The target is a DsrE family protein, and the binder is a 91-residue minibinder.

Target sequence: MEMKKTVFYIITGEMDRARMALMVARRSAEFKRFQDVKVILQGPSEKLLLDENPEIKDNIDFLIKNHNIDSACKFIAEQMNISDPIIKRGVELKPGGERLAALVNDDYVPLVF

Starting design: QLSLFVRIESPDMSEKEANEFKRIIREELGGKAEKLGAVAVMEDNGKYRVVVFIEKDVDNVESEEDLDKAADEVIELILKVIEAFEEFRSQ

Predicted starting complex, target first:
């Protein structure tokens, strides 16, 4: 089997689950388990981009540095009033559903968390 | 205690194909991974998909190594599910 591209579509409101999903994404990207790893954060999980927990920050920093974070959902970030800090972290704000569709059309396998 | 829940969907297929694939994936992956959750056939507008859930609960986390092992187990299951979808599609 040819290595597949994946998108970690993290939409859960369960923050322990979202934290674990980020760790799996970071580990998948770091150890090259897929041809490419992208992450889309949509919903309460977007707050992870602002989390001060060193483990979460380290995972996010790795993913940003290696261009693995595609976007956080613009609409949700605006509703939660966290748009500016997300942009400051270097993460683009885009419509999450449109970005998911674009990646799936580019042969990314969606993993929904 | 930490937990993970991930949903993976197959491409569209016929009802007969979906039921056969569900049986195969439960037999081949269920015996290898206590962490393979539900496998369901979903219908929408006359088309069918197999939905695979992977559920992992991480108990008694004492170190980063415990989390790394749990993540690796989940990644291996994800890879096996994706491979199974690709092999079934190739038939």
């Amino acid at each position: 089997m040819e290595m597949k591209k994946t998108v970690f579509y993290i939409i859960t409101g369960e923050m322990d689950r979202a934290r674990m999903a980020l760790m799996v994404a970071r580990r998948s990207a770091e150890f090259k388990r897929f041809q490419d790893v992208k992450v889309i954060l949509q919903g309460p999980s977007e707050k992870l981009l602002l989390d001060e927990n060193p483990e979460i920050k380290d995972n996010i920093d790795f993913l940003i540095k290696n261009h693995n974070i595609d976007s956080a959902c613009k609409f949700i970030a605006e509703q939660m009033n966290i748009s500016d800090p997300i942009i400051k972290r270097g993460v683009e704000l885009k419509p999450g559903g449109e970005r998911l569709a674009a990646l799936v059309n580019d042969d990314y396998v969606p993993l929904v968390f | 205690q930490l937990s993970l829940f991930v949903r993976i969907e197959s491409p569209d297929m016929s009802e007969k194909e979906a039921n056969e694939f569900k049986r195969i994936i439960r037999e081949e992956l269920g015996g290898k991974a206590e962490k393979l959750g539900a496998v369901a056939v979903m219908e929408d507008n006359g088309k069918y998909r197999v939905v695979v859930f992977i559920e992992k609960d991480v108990d008694n986390v004492e170190s980063e190594e415990d989390l790394d092992k749990a993540a690796d187990e989940v990644i291996e299951l994800i890879l096996k599910v994706i491979e199974a979808f690709e092999e079934f599609r190739s038939q």

The structures and the binding outcomes on this page are all computed from models, not measured, so every effect described here is a prediction.

The starting design is the first current lead, and the first mutation puts methionine in place of Leu2, in the loop ahead of the binder's first strand. With this mutation in place, the target is predicted to be engaged about as well as by the current lead, which stays unchanged. Leu2 rests against the target's Asp16 and Met20; Met2 keeps both and also reaches Arg19. Both side chains are hydrophobic and similar in size, which probably explains the small effect.

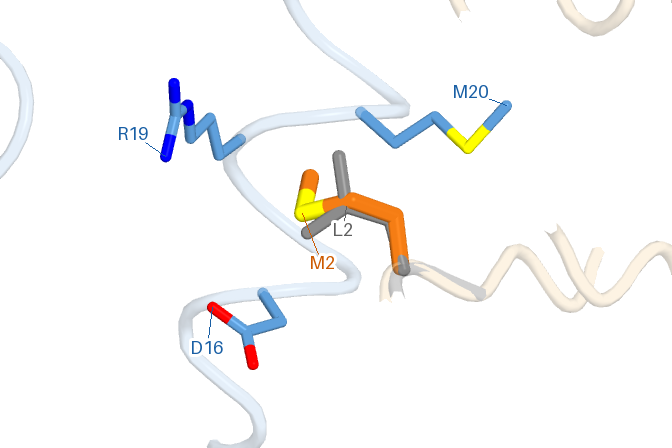
Close-up of methionine in place of Leu2, with the target's Asp16, Arg19 and Met20; the old side chain is gray, the new one orange and the target's residues blue. Dashes in these pictures mark polar contacts in a single prediction; a bond that most other predictions lack is treated as absent in the text.

The next mutant combines asparagine in place of Leu2, lysine in place of Asp68, asparagine in place of Asp72 and alanine in place of Glu83. Following these mutations, predicted binding is greatly reduced, and the lead is kept. In the lead, Asp68 and Asp72, on the binder's second helix, both form salt bridges with the target's Arg27, while Glu83 touches Met1. The model finds no reliable position for the mutant. Losing two negative charges opposite an arginine, and adding a positive one, plausibly hurts, but the four changes cannot be separated.

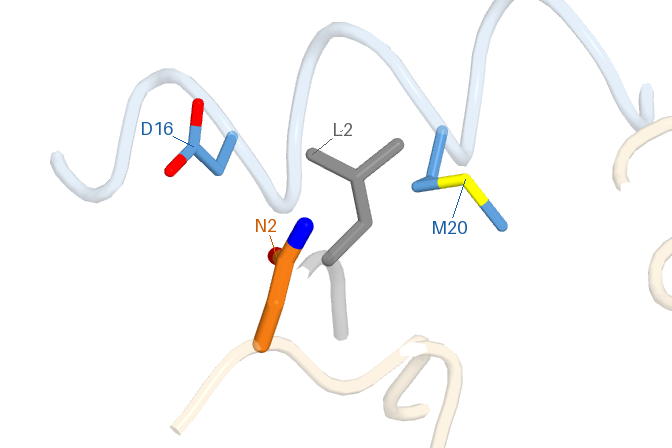
Close-up of asparagine in place of Leu2, laid onto the earlier design's pose, with the target's Asp16 and Met20.

Now a single mutation on the second helix: isoleucine in place of Leu79. If it is made, the binder is expected to bind the target better, and this mutant becomes the current lead. Leu79 touches only the target's Phe34, whereas Ile79 touches both Phe34 and Arg33. The side chain stays hydrophobic and the same size, so the gain probably comes from a better fit of its branched shape.

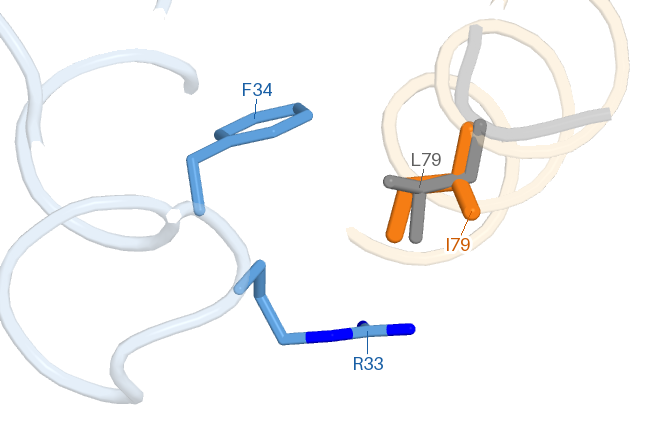
Close-up of isoleucine in place of Leu79, with the target's Arg33 and Phe34.

Two more helix positions change together: phenylalanine in place of Leu67 and alanine in place of Asp72. If the binder is given this pair, it will likely bind the target far worse, so the lead stays. Leu67 sits against the target's Met23, and Asp72 pairs with Arg27. The mutant has no dependable modelled position. Alanine cannot replace the lost charge, and phenylalanine is bulkier than leucine; either could be at fault.

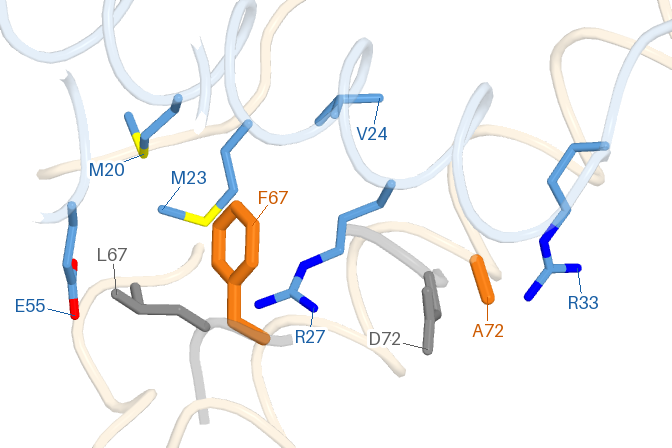
Close-up of phenylalanine in place of Leu67 and alanine in place of Asp72, with the target's Met20, Met23, Val24, Arg27, Arg33 and Glu55.

At the end of the first strand, the next mutant has tyrosine in place of Glu9. With it in place, the target is predicted to be engaged about as well as by the current lead, which is retained. Glu9 has no lasting contact with the target; Tyr9 lies against Val112. The added contact brings no clear predicted gain, and the contacts do not show why.

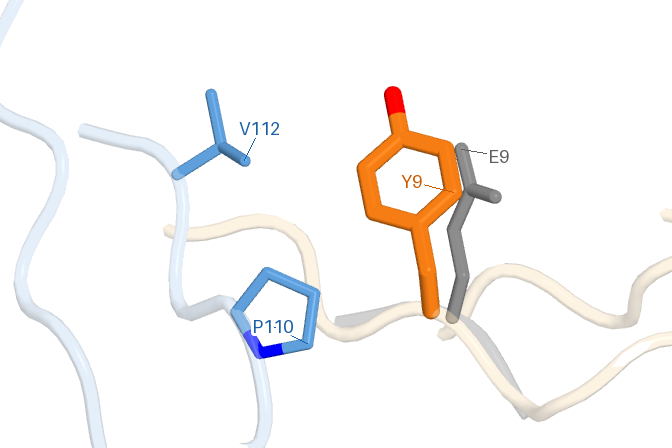
Close-up of tyrosine in place of Glu9, with the target's Pro110 and Val112.

Four mutations follow: leucine in place of Arg7, alanine in place of Ile75, isoleucine in place of Glu76 and glutamate in place of Ile79. Following them, predicted binding is greatly reduced, and the lead does not change. In the lead, Ile75 spans the target's Val24, Arg27, Ser28 and Arg33, Glu76 forms a salt bridge with Arg33, and Ile79 covers Arg33 and Phe34. Arg7 contributes a backbone hydrogen bond to Val112. The mutant cannot be placed reliably. Shrinking one hydrophobic contact, charging another and removing a salt bridge probably all count against it, in unknown proportions.

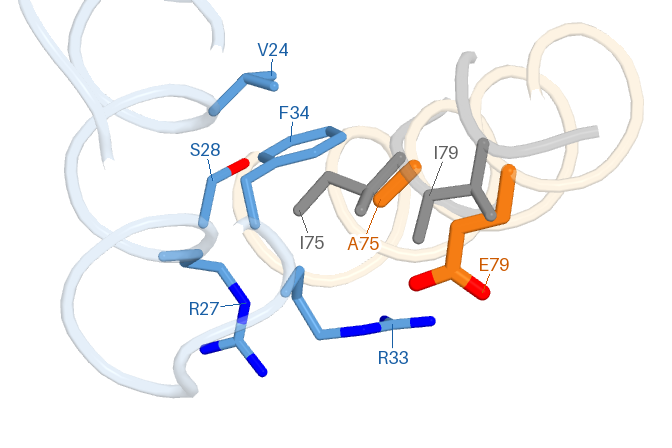
Close-up of alanine in place of Ile75 and glutamate in place of Ile79, laid onto the earlier design's pose, with the target's Val24, Arg27, Ser28, Arg33 and Phe34.

The next mutant pairs isoleucine in place of Leu4, on the first strand, with glutamine in place of Asp68. If both are made, the binder is expected to bind the target better, and the pair is carried forward as the new lead. Leu4 touches the target's Met20, Ala21 and Phe113; Ile4 keeps Met20 and gains Val24. Gln68 gives up the salt bridge with Arg27 but still lies against it, and also meets Met23. Nearby, Leu2 now reaches Arg19, and Ala71 reaches Met23 and Val24. Closer hydrophobic contact may outweigh the lost charge pair, though neither mutation can be credited alone.

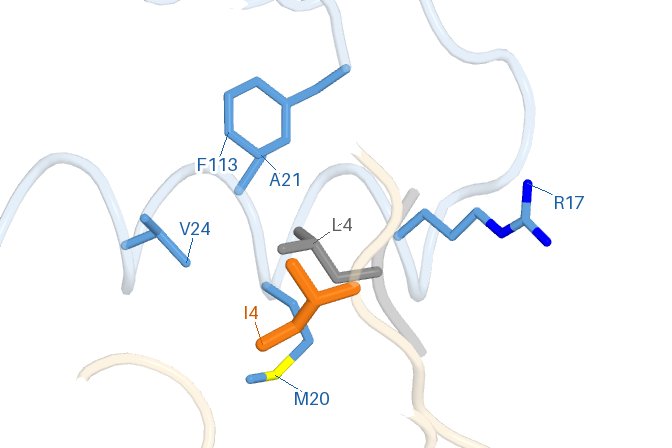
Close-up of isoleucine in place of Leu4, with the target's Arg17, Met20, Ala21, Val24 and Phe113.

Back on the first strand, leucine in place of Ser3 is combined with proline in place of Val6. If the binder is given both, it will likely bind the target worse, and the lead remains. Ser3 hydrogen bonds to the target's Arg17, while Leu3 only rests against it. Val6 touches Leu111 and Phe113; Pro6 keeps just Phe113. Phe5 also loses Arg17. The thinner set of contacts fits the result, but does not say which mutation matters more.

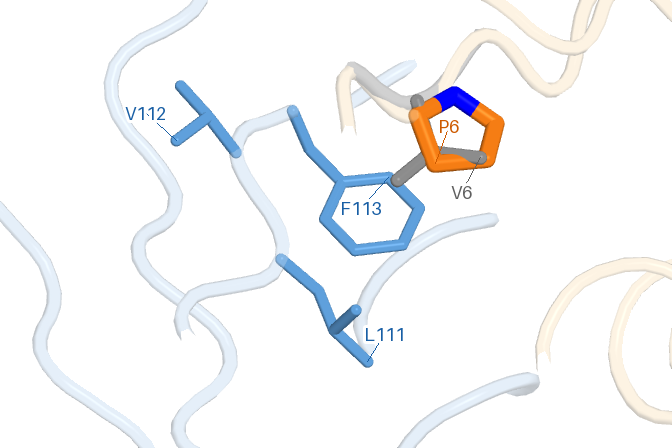
Close-up of proline in place of Val6, with the target's Leu111, Val112 and Phe113.

Four helix mutations come next: lysine in place of Glu64, glycine in place of Glu76, serine in place of Ile78 and glutamine in place of Glu86. With these in place, the target is predicted to be engaged far worse than by the current lead, which is kept. Glu76 and Glu86 form salt bridges with the target's Arg33 and Lys4, Ile78 covers Phe34 and Leu111, and Glu64 has only a marginal contact with Met23 and Glu55. No trustworthy position emerges for the mutant. Losing two acidic partners and a hydrophobic side chain together is a likely cause.

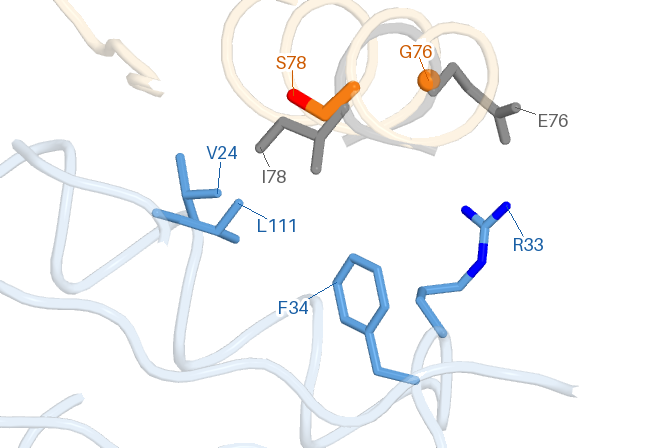
Close-up of serine in place of Ile78 and glycine in place of Glu76, laid onto the earlier design's pose, with the target's Val24, Arg33, Phe34 and Leu111.

A single mutation now puts phenylalanine in place of Val6. Following it, predicted binding is reduced, and the lead stands. Phe6 keeps the target's Phe113 but loses Leu111. Arg7 gains contact with Val112, while Leu2 loses Arg19. The larger aromatic ring probably suits this spot less well than compact valine.

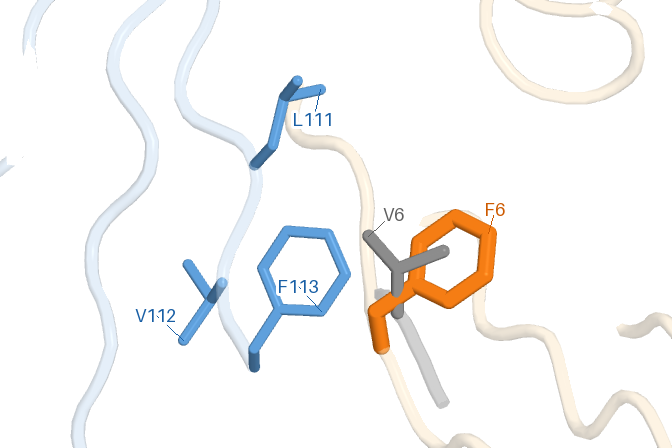
Close-up of phenylalanine in place of Val6, with the target's Leu111, Val112 and Phe113.

The next mutant has valine in place of Phe5 and lysine in place of Glu27. If these are made, the binder is expected to bind the target about equally well, and the lead is unchanged. Val5 still touches the target's Arg17, as Phe5 does. Position 27, on the first helix, has no lasting target contact either way. An aromatic ring seems unnecessary beside Arg17.

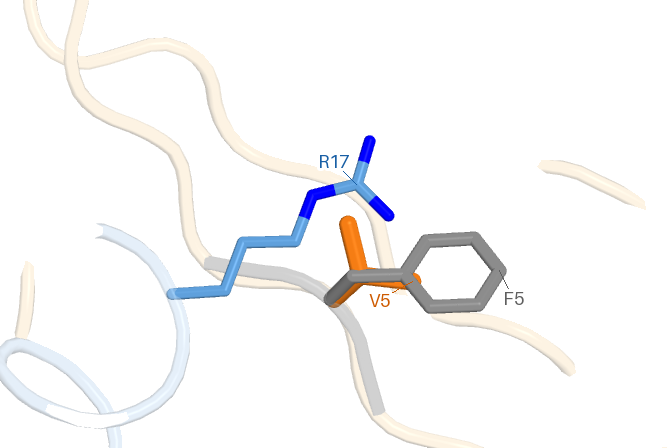
Close-up of valine in place of Phe5, with the target's Arg17.

In a loop away from the interface, glycine takes the place of Asn45. If the binder is given this mutation, it will likely bind the target no differently, so it is not adopted. Neither residue contacts the target, which fits the result. Arg7 picks up contact with Val112, without a clear predicted benefit.

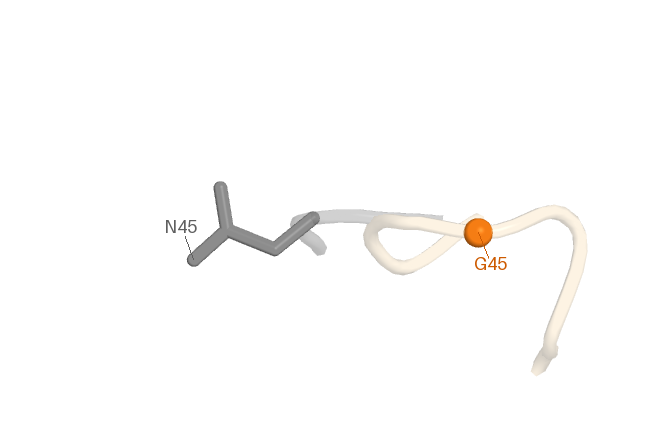
Close-up of glycine in place of Asn45, with the old binder laid onto the new pose; no target residue is close enough to be drawn.

Another group combines alanine in place of Val58, asparagine in place of Ala71, methionine in place of Ile75 and methionine in place of Glu86. With all four in place, the target is predicted to be engaged far worse than by the current lead, which is retained. Ala71 fits against the target's Met23 and Val24, Ile75 spans Val24 to Arg33, Glu86 pairs with Lys4, and Val58 only grazes Met20. The mutant's modelled position is unreliable. A larger polar residue at 71 may disturb a hydrophobic patch, but the group hides each contribution.

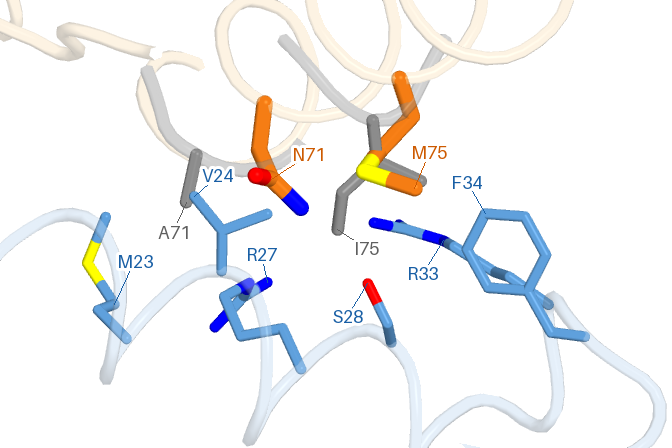
Close-up of methionine in place of Ile75 and asparagine in place of Ala71, with the target's Met23, Val24, Arg27, Ser28, Arg33 and Phe34.

Near the end of the second helix, the next mutant has aspartate in place of Glu87. Following this mutation, predicted binding is essentially unaltered, and the lead stays. Both residues have only a slight contact with the target's Met1, and the negative charge is preserved, so little change is unsurprising.

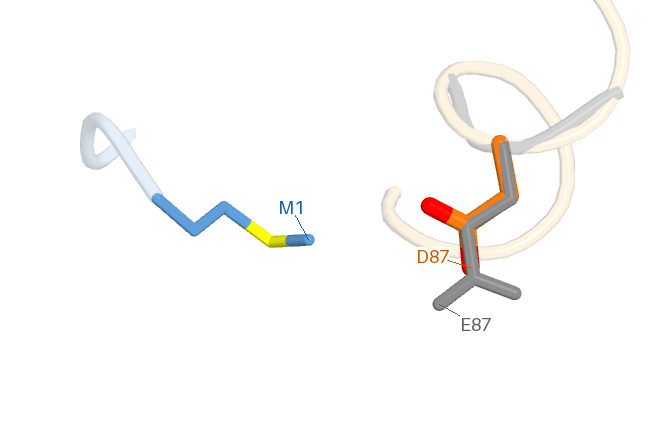
Close-up of aspartate in place of Glu87, with the target's Met1.

Four mutations are then made at once: leucine in place of Phe5, glutamine in place of Arg7, aspartate in place of Glu83 and alanine in place of Glu86. If they are made, the binder is expected to bind the target about equally well, and the lead does not move. Leu5 still meets Arg17, Asp83 still meets Met1, and residue 7 keeps its backbone hydrogen bond to Val112, which does not depend on the side chain. Ala86 loses the salt bridge with Lys4, a loss the group as a whole appears to tolerate.

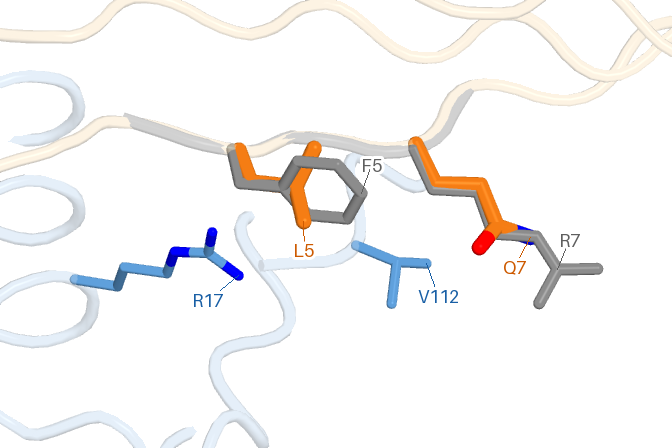
Close-up of leucine in place of Phe5 and glutamine in place of Arg7, with the target's Arg17 and Val112.

The next pair is threonine in place of Ser10 and arginine in place of Gln68. If the binder is given both, it will likely bind the target no differently, and the lead is kept. Position 10 has no lasting target contact. Arg68 loses Met23 and brings a like charge close to the target's Arg27, yet still lies against it. That remaining contact may offset the repulsion.

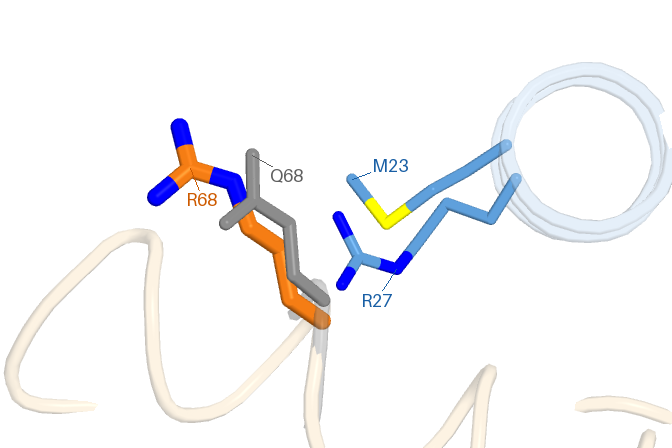
Close-up of arginine in place of Gln68, with the target's Met23 and Arg27.

Another group has valine in place of Phe5, aspartate in place of Arg7, valine in place of Ile8 and glutamine in place of Leu67. With these in place, the target is predicted to be engaged better than by the current lead, and all four are carried forward. Val5 keeps Arg17, Val8 keeps Leu111, and Asp7 keeps the backbone hydrogen bond to Val112. Gln67 stays against Met20 and Met23 and adds a hydrogen bond to Arg19. Glu9 gains a backbone hydrogen bond to Pro110 and touches Pro110 and Val112, while Leu2 loses Arg19 and Ser3 loses its hydrogen bond to Arg17. The new polar contacts may help, but the credit cannot be divided.

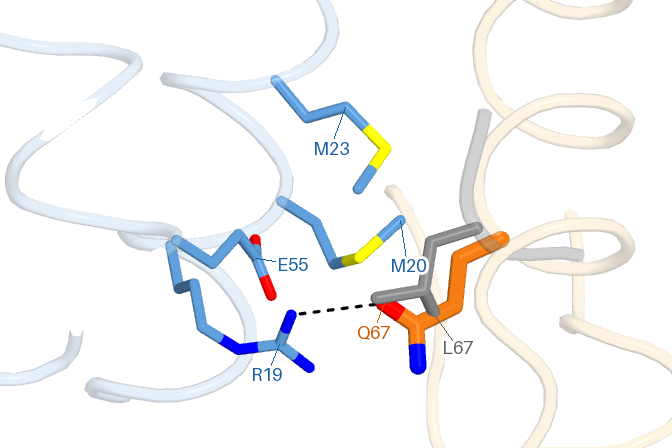
Close-up of glutamine in place of Leu67, with the target's Arg19, Met20, Met23 and Glu55.

Proline in place of Val6 now appears alone, on the new lead. Following this mutation, predicted binding is about unaltered, and valine stays. Pro6 again keeps Phe113 and loses Leu111, and Ile75 loses Phe34. Like valine, proline is compact and nonpolar, which may be why it is tolerated. The earlier pairing with Leu3 fared worse, but on a different lead, so the blame does not pass cleanly to Leu3.

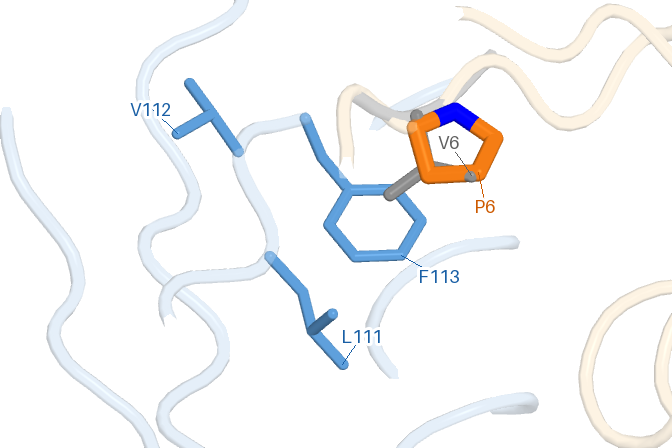
Close-up of proline in place of Val6, with the target's Leu111, Val112 and Phe113.

The overall best is therefore the lead with Ile4, Val5, Asp7, Val8, Gln67, Gln68 and Ile79, predicted to bind far better than the starting design.

Final design: QLSIVVDVESPDMSEKEANEFKRIIREELGGKAEKLGAVAVMEDNGKYRVVVFIEKDVDNVESEEDQQKAADEVIELIIKVIEAFEEFRSQ

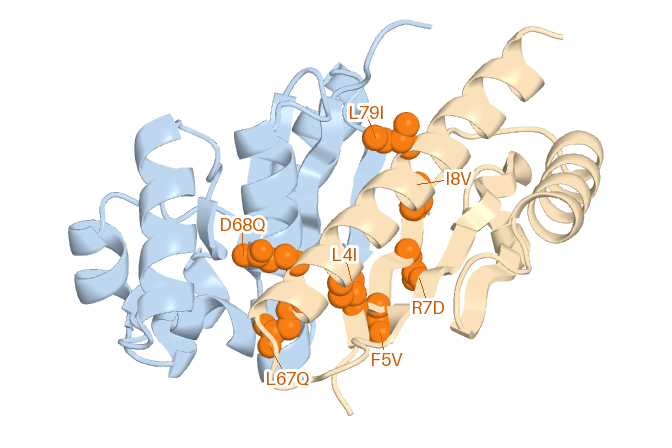
The whole final complex, with the target in pale blue, the binder in pale orange and the side chains that differ from the start as orange spheres.

What the predictions favor is a binder that lays one strand and one helix against this target. On the helix, positions 75, 78 and 79 call for hydrophobic side chains against Val24, Arg33, Phe34 and Leu111. Isoleucine at 79 is the clearest single gain; alanine or methionine at 75, serine at 78 and glutamate at 79 appear only in groups that fare far worse. Acidic residues at 72 and 76 suit the target's Arg27 and Arg33. Every mutant lacking either one fares far worse, though always alongside other changes, so keeping both is prudent rather than proven.

Position 68 is more forgiving: glutamine belongs to an improved pair, and arginine to a neutral one. Position 67 accepts glutamine within an improved group, while small Ala71 is best left alone. Glu86 pairs with Lys4, but a group lacking that charge still holds up.

On the strand, position 4 favors a branched hydrophobic residue, and position 5 needs only a hydrophobic one beside Arg17. Position 6 should stay compact, since phenylalanine alone is predicted to weaken binding. Position 7 works mainly through its backbone, so its side chain has some freedom. Leucine or methionine serves at position 2. Above all, the predictions advise against stripping charge and hydrophobic contact from the helix at the same time.